The target was an N-acetyltransferase domain-containing protein from Micromonosporaceae.

Target sequence: MGRADNAHRQRWRRPSSARQGDIVTAVVSHVRWPCPDEPGVPARYFWAMAVDTAHQHRGHGRRLLTAVAALARASGELVMWADARESAVGFYVACGARVSGEPYVDDGSGLIVRHVVFTIS

Starting binder sequence: MSEEEEEPGELVLTRELSDGPLRVEEIRIVSLKSSESSSEKLLREHRKEYRRQVRKLRRALRQ

The two are predicted to dock like this:
């Protein structure tokens, strides 16, 4: 699956001012997916968060999380969660996450990660 | 309203992607001003982690 097919090319809202040449400074992917530590709870999983180095201390990460939370709330999800590397746990906790479950090795990266969970109000 | 105050020249974009049976969504913050920062590097890092994890999710759906 190289790219989104046919009718799946960007179909959500696009601000009319966005155009060629714009610089992406932060990005995250997310999907409805259960948290292993919260069985039966409607949940939103997010991953692949990246913030441009020049903007890392300007709140862009927190802005992404706020946007994911808003979308999760609109979808009826009660938590949002991610696999957090040790180096990122402090950031997520500062944004309101709790650490959940035990550390484990992420198969793909080989890194030790933990679940961080945000309650969606 | 702390972090979401709209800055002149910045936008928050959302879009839905299909990735097999998954309805993945993406959020981007986009600067409309010229910058020395490169989207290419950031998006390449994002894409690498995206592919790694989405394979695991697809596999889990088959069970």
């Amino acid at each position: 699956m190289g790219r989104a097919d046919n009718a799946h090319r960007q179909r959500w809202r696009r601000p009319s001012s966005a155009r060629q040449g714009d610089i992406v400074t932060a990005v995250v992917s997310h999907v409805r997916w259960p948290c292993p530590d919260e069985p039966g709870v409607p949940a939103r999983y997010f991953w692949a968060m990246a913030v441009d180095t020049a903007h890392q201390h300007r709140g862009h990460g927190r802005r992404l999380l706020t946007a994911v939370a808003a979308l999760a709330r609109a979808s009826g999800e009660l938590v949002m969660w991610a696999d957090a590397r040790e180096s990122a746990v402090g950031f997520y906790v500062a944004c309101g996450a709790r650490v959940s479950g035990e550390p484990y090795v992420d198969d793909g990266s080989g890194l030790i990660v933990r679940h961080v969970v945000f309650t969606i109000s | 309203m702390s972090e979401e105050e709209e800055e002149p020249g910045e936008l928050v974009l959302t879009r839905e992607l299909s990735d097999g049976p998954l309805r993945v969504e993406e959020i981007r913050i986009v600067s409309l001003k010229s910058s020395e920062s490169s989207s290419e590097k950031l998006l390449r890092e994002h894409r690498k982690e995206y592919r790694r994890q989405v394979r695991k999710l697809r596999r889990a759906l088959r069970q």

All structures and binding outcomes here were computed predictions, and none was measured.

## Mutant 1

The first mutant changed the binder's glutamate 16 to aspartate, leucine 42 to alanine and leucine 57 to glutamate. Its predicted affinity sank far below that of the parent, the starting design. It had no reliable bound arrangement, so new contacts could not be read. Glu16 had made no lasting contact, but on the binder's helix, Leu42 had nestled among the target's Thr25, Val27, Ala50, Val51 and Asp52, and Leu57 against its Trp33 and Tyr45. Shrinking one leucine and charging the other plausibly undermined both patches.

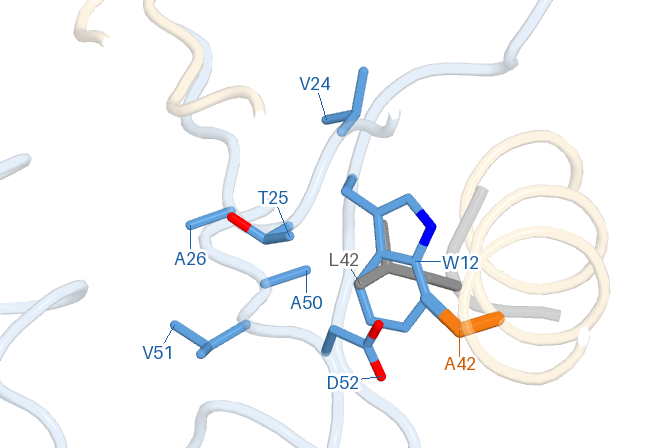
Leucine 42 to alanine near the target's Thr25, Ala50, Val51 and Asp52, with the old side chain gray, the new one orange and target residues blue. These views use one predicted model apiece and draw its polar contacts as dashes; the description keeps to bonds found in a majority of the models.

## Mutant 2

Changing isoleucine 29 to leucine, in the binder's second strand, was predicted to lower binding. Leucine kept the backbone hydrogen bonds to the target's Thr25 and Ala26 and still touched its His60, Arg63 and Leu64. The contacts did not explain the loss, though isoleucine's β-branched shape generally suits strands better.

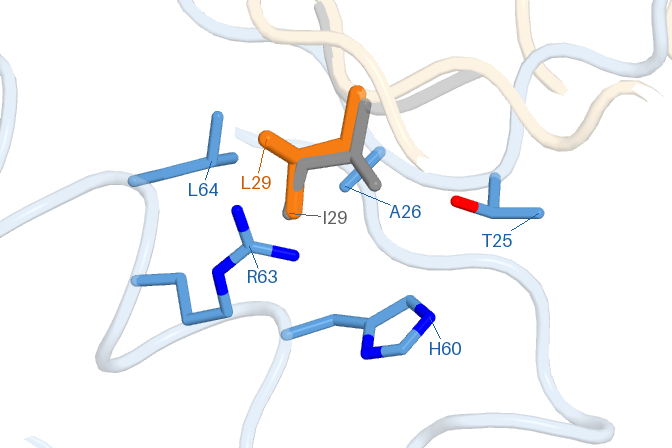
Isoleucine 29 to leucine, with the target's Thr25, Ala26, His60, Arg63 and Leu64.

## Mutant 3

This mutant combined glutamate 10 to leucine, serine 39 to methionine and arginine 52 to histidine. By the model's reckoning, it was a far weaker binder than the parent. In the first strand, position 10 lost its hydrogen bond to the target's His60 and salt bridge to Arg63. On the helix, Met39 still touched the target's Val24 but could not reproduce serine's hydrogen bond to that backbone, and His52 reached the target's Gly108 but no longer Ser109. The binder also shifted, and no single mutation could be blamed.

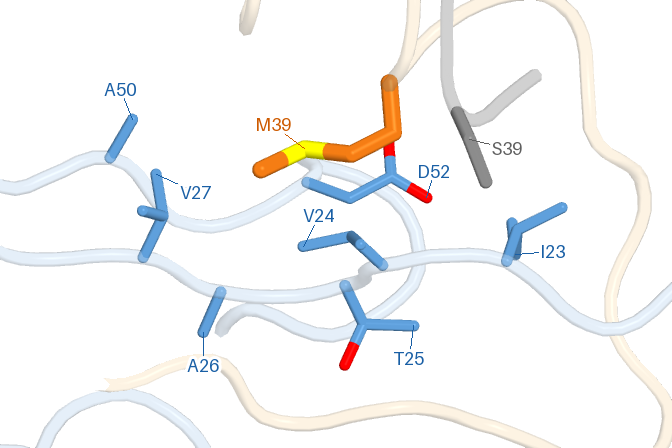
Serine 39 to methionine, with the target's Ile23, Val24 and Thr25.

## Mutant 4

Together, valine 24 to tyrosine, isoleucine 27 to valine and alanine 60 to tryptophan had essentially no effect on predicted binding. In the second strand, Tyr24 kept the target's Val31 and Trp47 and added Ser29. The smaller Val27 retained the target's Val28 and Leu64 and met Trp12, but lost His30, Ala67, Val68 and Leu71. Trp60, like alanine, lay against the target's Trp33. The binder shifted, and gains may have offset losses. The parent was kept.

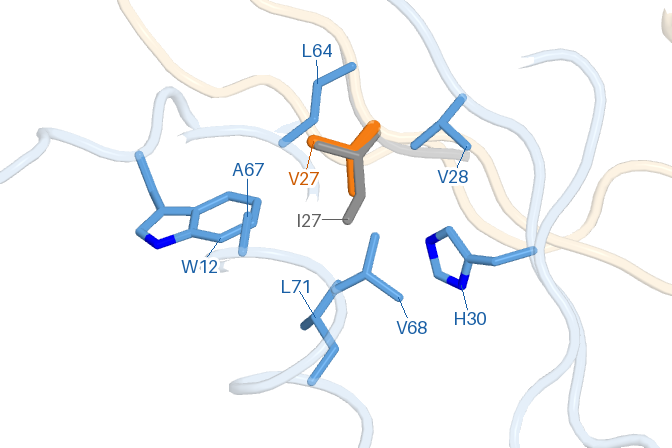
Isoleucine 27 to valine, with the target's Trp12, Val28, His30, Leu64, Ala67, Val68 and Leu71.

## Mutant 5

With arginine 28 changed to valine, predicted binding was about the same as the parent's. This strand position stayed against the target's Val24 and lost Val27, while the binder's Glu26 moved from the target's Val27 to a hydrogen bond with Ser29. Arginine had formed no salt bridge with the target, so its charge seemed dispensable. The mutation was not carried forward.

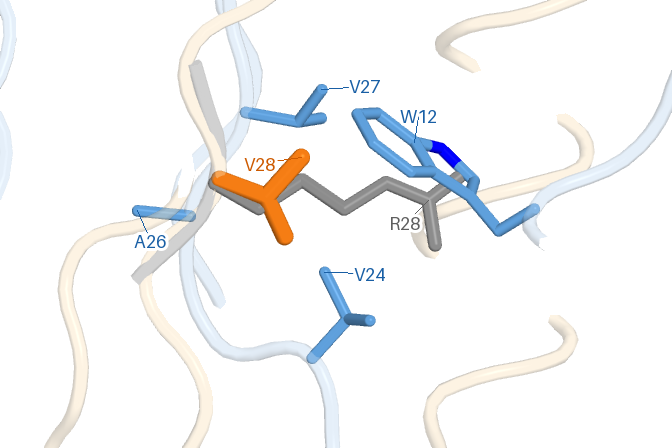
Arginine 28 to valine, with the target's Val24, Ala26 and Val27.

## Mutant 6

The affinity of the glutamate 49 to tyrosine mutant was predicted to fall below the parent's. Both side chains rested on the target's Ala48 from the binder's helix. The ring found no additional partner, and the contacts left the decline unexplained.

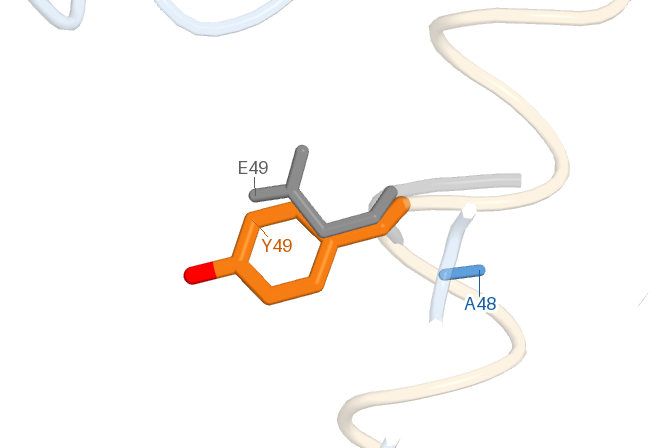
Glutamate 49 to tyrosine, beside the target's Ala48.

## Mutant 7

Changing glutamate 25 to histidine was expected to raise binding. This strand residue kept its backbone pairing and side-chain contact with the target's His30, gave up a salt bridge to Arg44 and gained contact with Leu71, which the binder's Ile27 no longer touched. A ring may have suited the surface between the target's His30 and Leu71 better than a carboxylate did. This mutant became the parent.

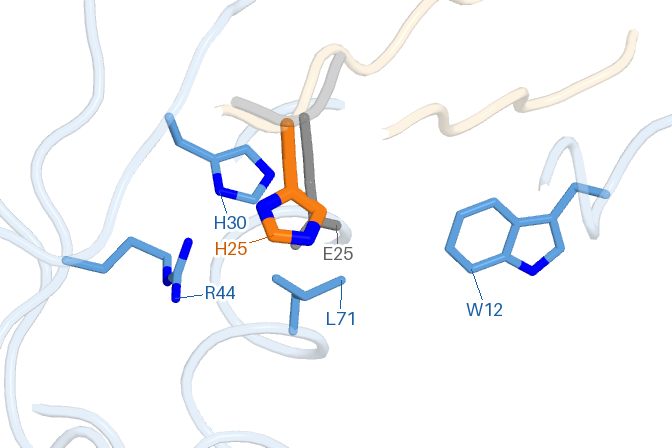
Glutamate 25 to histidine, with the target's His30, Arg44 and Leu71.

## Mutant 8

Tyrosine 50 to methionine gave, by the model's reckoning, a much weaker binder than the parent. From the helix, Tyr50 had lain against the target's Ser29 and Trp47, with a backbone hydrogen bond to Trp47. Methionine kept only the side-chain contact with Trp47. The binder shifted, and its His25 left the target's Leu71, suggesting that the flat, rigid ring had helped seat the whole interface.

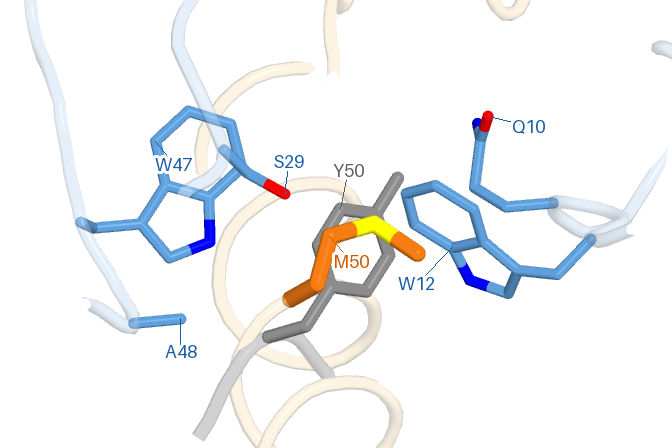
Tyrosine 50 to methionine, with the target's Ser29, Trp47 and Ala48.

## Mutant 9

Leucine 32 to isoleucine weakened predicted binding. In the loop after the second strand, leucine had leaned on the target's Asp22, whereas isoleucine only grazed Gly21. Branching closer to the backbone probably cost it the necessary reach.

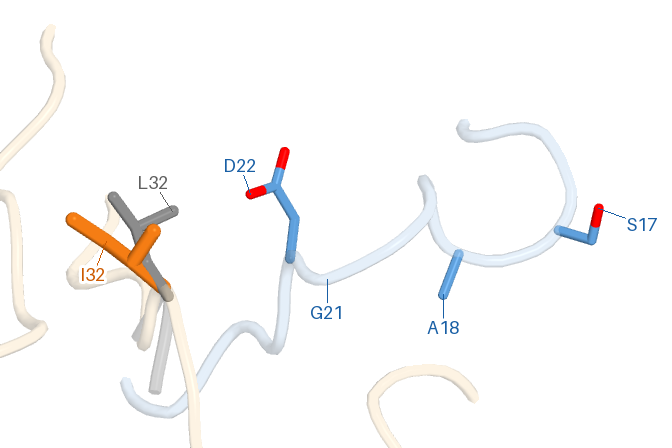
Leucine 32 to isoleucine, with the target's Gly21 and Asp22.

## Mutant 10

With glutamate 10 changed to leucine, this time alone, predicted binding roughly matched the parent's. Nonpolar contact with the target's His60 replaced the hydrogen bond to that residue and the salt bridge to Arg63. Those polar links therefore looked replaceable, which pointed to positions 39 or 52 in mutant 3, although that mutant had a different parent. Glu10 was retained.

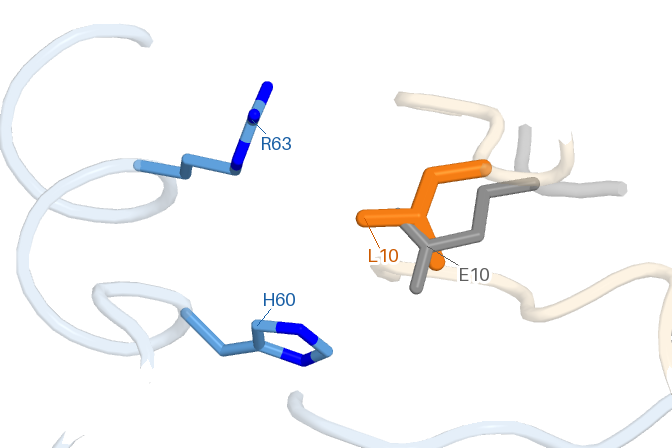
Glutamate 10 to leucine, with the target's His60 and Arg63.

## Mutant 11

This mutant carried glutamate 3 to threonine, histidine 25 to tyrosine and isoleucine 27 to threonine. Its computed affinity dropped far below the parent's. Loop position 3 had no persistent contact before or after, and Tyr25 kept histidine's contacts with the target's His30 and Leu71. Thr27 preserved backbone pairing with the target's Val28 and hydrogen-bonded to His30, but lost isoleucine's nonpolar contacts, including Leu64, Ala67 and Val68. That was the most visible change, but the mutant could not establish it as the cause.

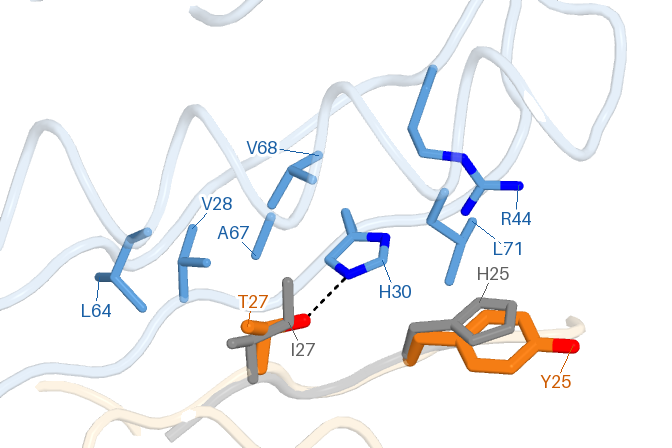
Isoleucine 27 to threonine and histidine 25 to tyrosine, with the target's Val28, His30, Leu64 and Leu71.

## Mutant 12

Introducing glutamate 6 to valine, alanine 60 to histidine and leucine 61 to histidine was predicted to lower binding. Loop residue Val6 lost glutamate's salt bridge to the target's Arg63. At the helix end, the binder's His61 still lay against the target's Trp33, but its His60 only brushed it. Either the lost charge pair or more polar neighbours for the tryptophan could have been responsible.

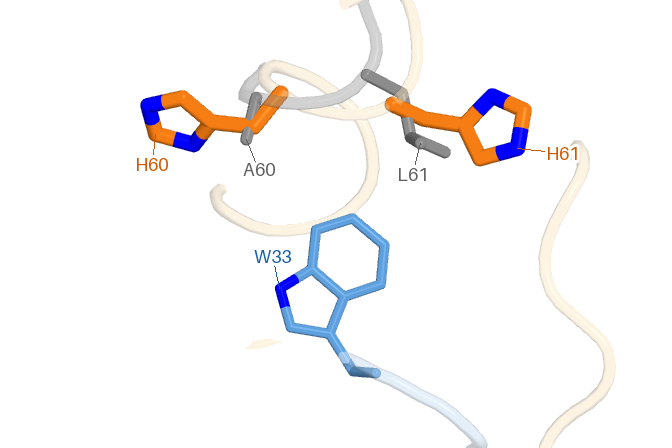
Leucine 61 to histidine and alanine 60 to histidine, beside the target's Trp33.

## Mutant 13

Glutamate 5 to glutamine, proline 8 to aspartate and isoleucine 27 to threonine came together here. By the model's reckoning, the mutant was a stronger binder than the parent. In the opening loop, previously unengaged position 5 now grazed the target's Arg63, while position 8 remained without a lasting partner. Thr27 again paired with the target's Val28 and hydrogen-bonded to His30, but this time kept contact with Leu64. The binder's His25 also gained a hydrogen bond to the target's Arg44.

Threonine at 27 was thus not harmful in every setting, and mutant 11 may have suffered from its accompanying mutations, perhaps the bulkier Tyr25 nearby. No mutation could be credited alone, and all three passed into the new parent.

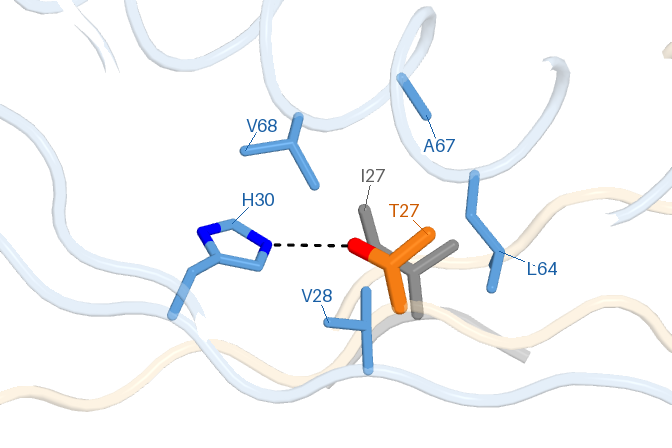
Isoleucine 27 to threonine, with the target's Val28, His30, Leu64, Ala67 and Val68.

## Mutant 14

Combining glutamate 6 to tryptophan, leucine 22 to glutamine and isoleucine 29 to threonine greatly weakened predicted binding. Position 6, unengaged in this parent, now met the target's His60 and Arg63. In the second strand, Gln22 lost leucine's contact with the target's Trp33 and only skimmed Val31. Thr29 added hydrogen bonds to the target's Thr25 and Ala26 backbone, but of isoleucine's nonpolar contacts it kept only Leu64. The new contacts apparently did not repay the lost hydrophobic burial, though the mutations were not separated.

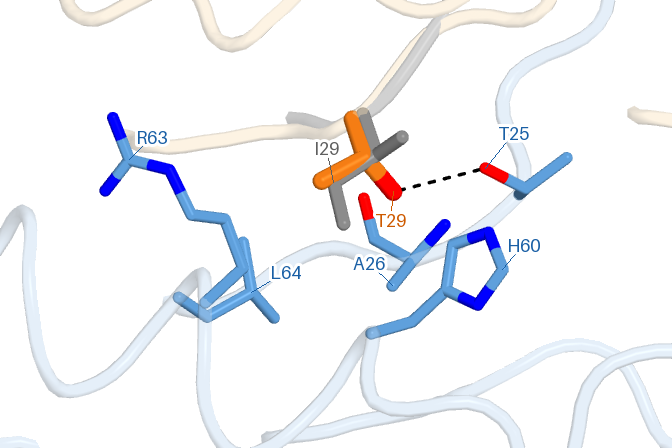
Isoleucine 29 to threonine, with the target's Thr25, Ala26, His60, Arg63 and Leu64.

## Mutant 15

With serine 38 changed to arginine, predicted binding was weaker than the parent's. Near the start of the helix, serine had scarcely reached the target's Asp52, while arginine formed a salt bridge with it. The contacts did not account for the decline, but desolvating and immobilizing a long charged side chain can cost more than a salt bridge returns.

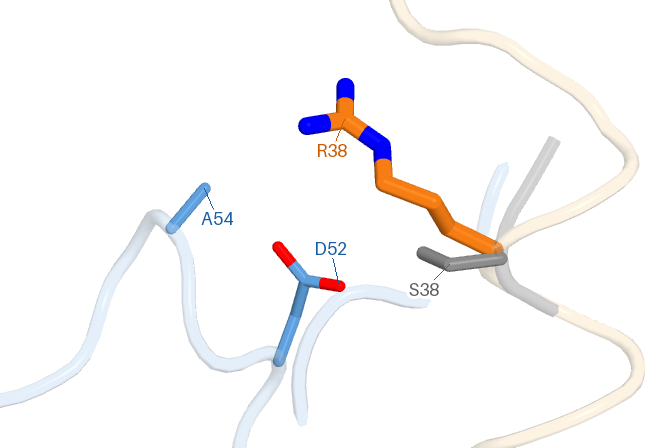
Serine 38 to arginine, with the target's Asp52 and Ala54.

## Mutant 16

This mutant changed glutamate 10 to alanine, histidine 46 to serine and glutamate 49 to lysine. Its predicted affinity fell far below the parent's. Ala10 traded glutamate's links to the target's His60 and Arg63 for a backbone hydrogen bond to Arg63. In mid-helix, His46 had touched the target's Val27 and Ala48 and hydrogen-bonded to Ser29, whereas serine only bonded to the Ala48 backbone. Lys49 stayed against Ala48 and gained a backbone bond to the target's Trp47, but brought positive charge near its Arg85. The missing ring and charge repulsion were both plausible causes.

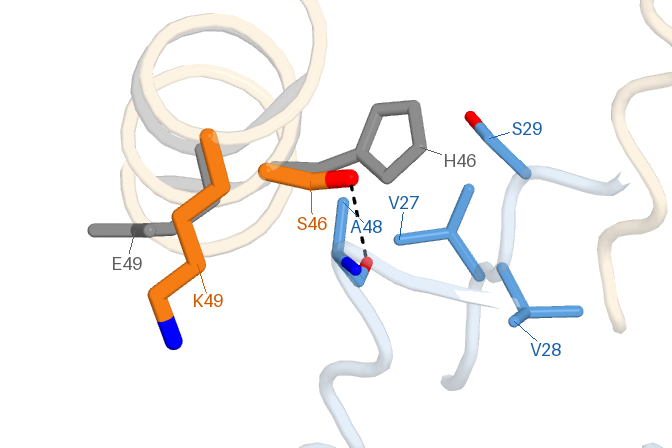
Histidine 46 to serine and glutamate 49 to lysine, with the target's Val27, Ser29 and Ala48.

## The final design and what the predictions favored

Mutant 13 was the best design overall, carrying glutamate 5 to glutamine, proline 8 to aspartate, glutamate 25 to histidine and isoleucine 27 to threonine. It was predicted to bind far better than the starting design, with a confidently modelled interface.

Final binder sequence: MSEEQEEDGELVLTRELSDGPLRVHETRIVSLKSSESSSEKLLREHRKEYRRQVRKLRRALRQ

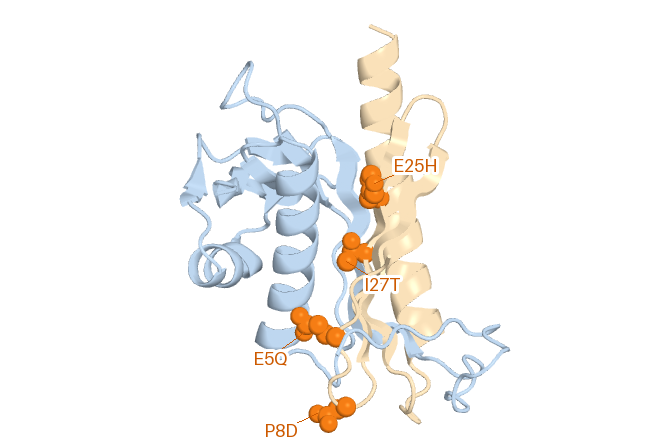
The final complex, with the target pale blue, the binder pale orange and side chains that differ from the start shown as orange spheres.

The predictions favored a strand whose backbone, at binder positions 25, 27, 29 and 31, paired with the target's Ile23 to His30 stretch. They preferred histidine over glutamate at 25, beside the target's His30 and Leu71, and isoleucine at 29, against its His60, Arg63 and Leu64. Position 27 accepted β-branched side chains, including threonine in the right setting, and leucine suited loop position 32.

On the helix, they favored the aromatic Tyr50 against the target's Trp47. With less certainty, since these changed only in groups, they favored the small hydrogen-bonding Ser39, hydrophobic Leu42, the His46 ring, the long Arg52, and nonpolar residues at 57, 60 and 61 that joined the strand's Leu22 around the target's Trp33.

Charge at binder positions 10 and 28 appeared optional. The predictions argued against shrinking the hydrophobic anchors or making them polar, placing arginine at 38, or replacing Glu49 with tyrosine or, more tentatively, lysine. An added salt bridge or hydrogen bond did not by itself mean stronger predicted binding.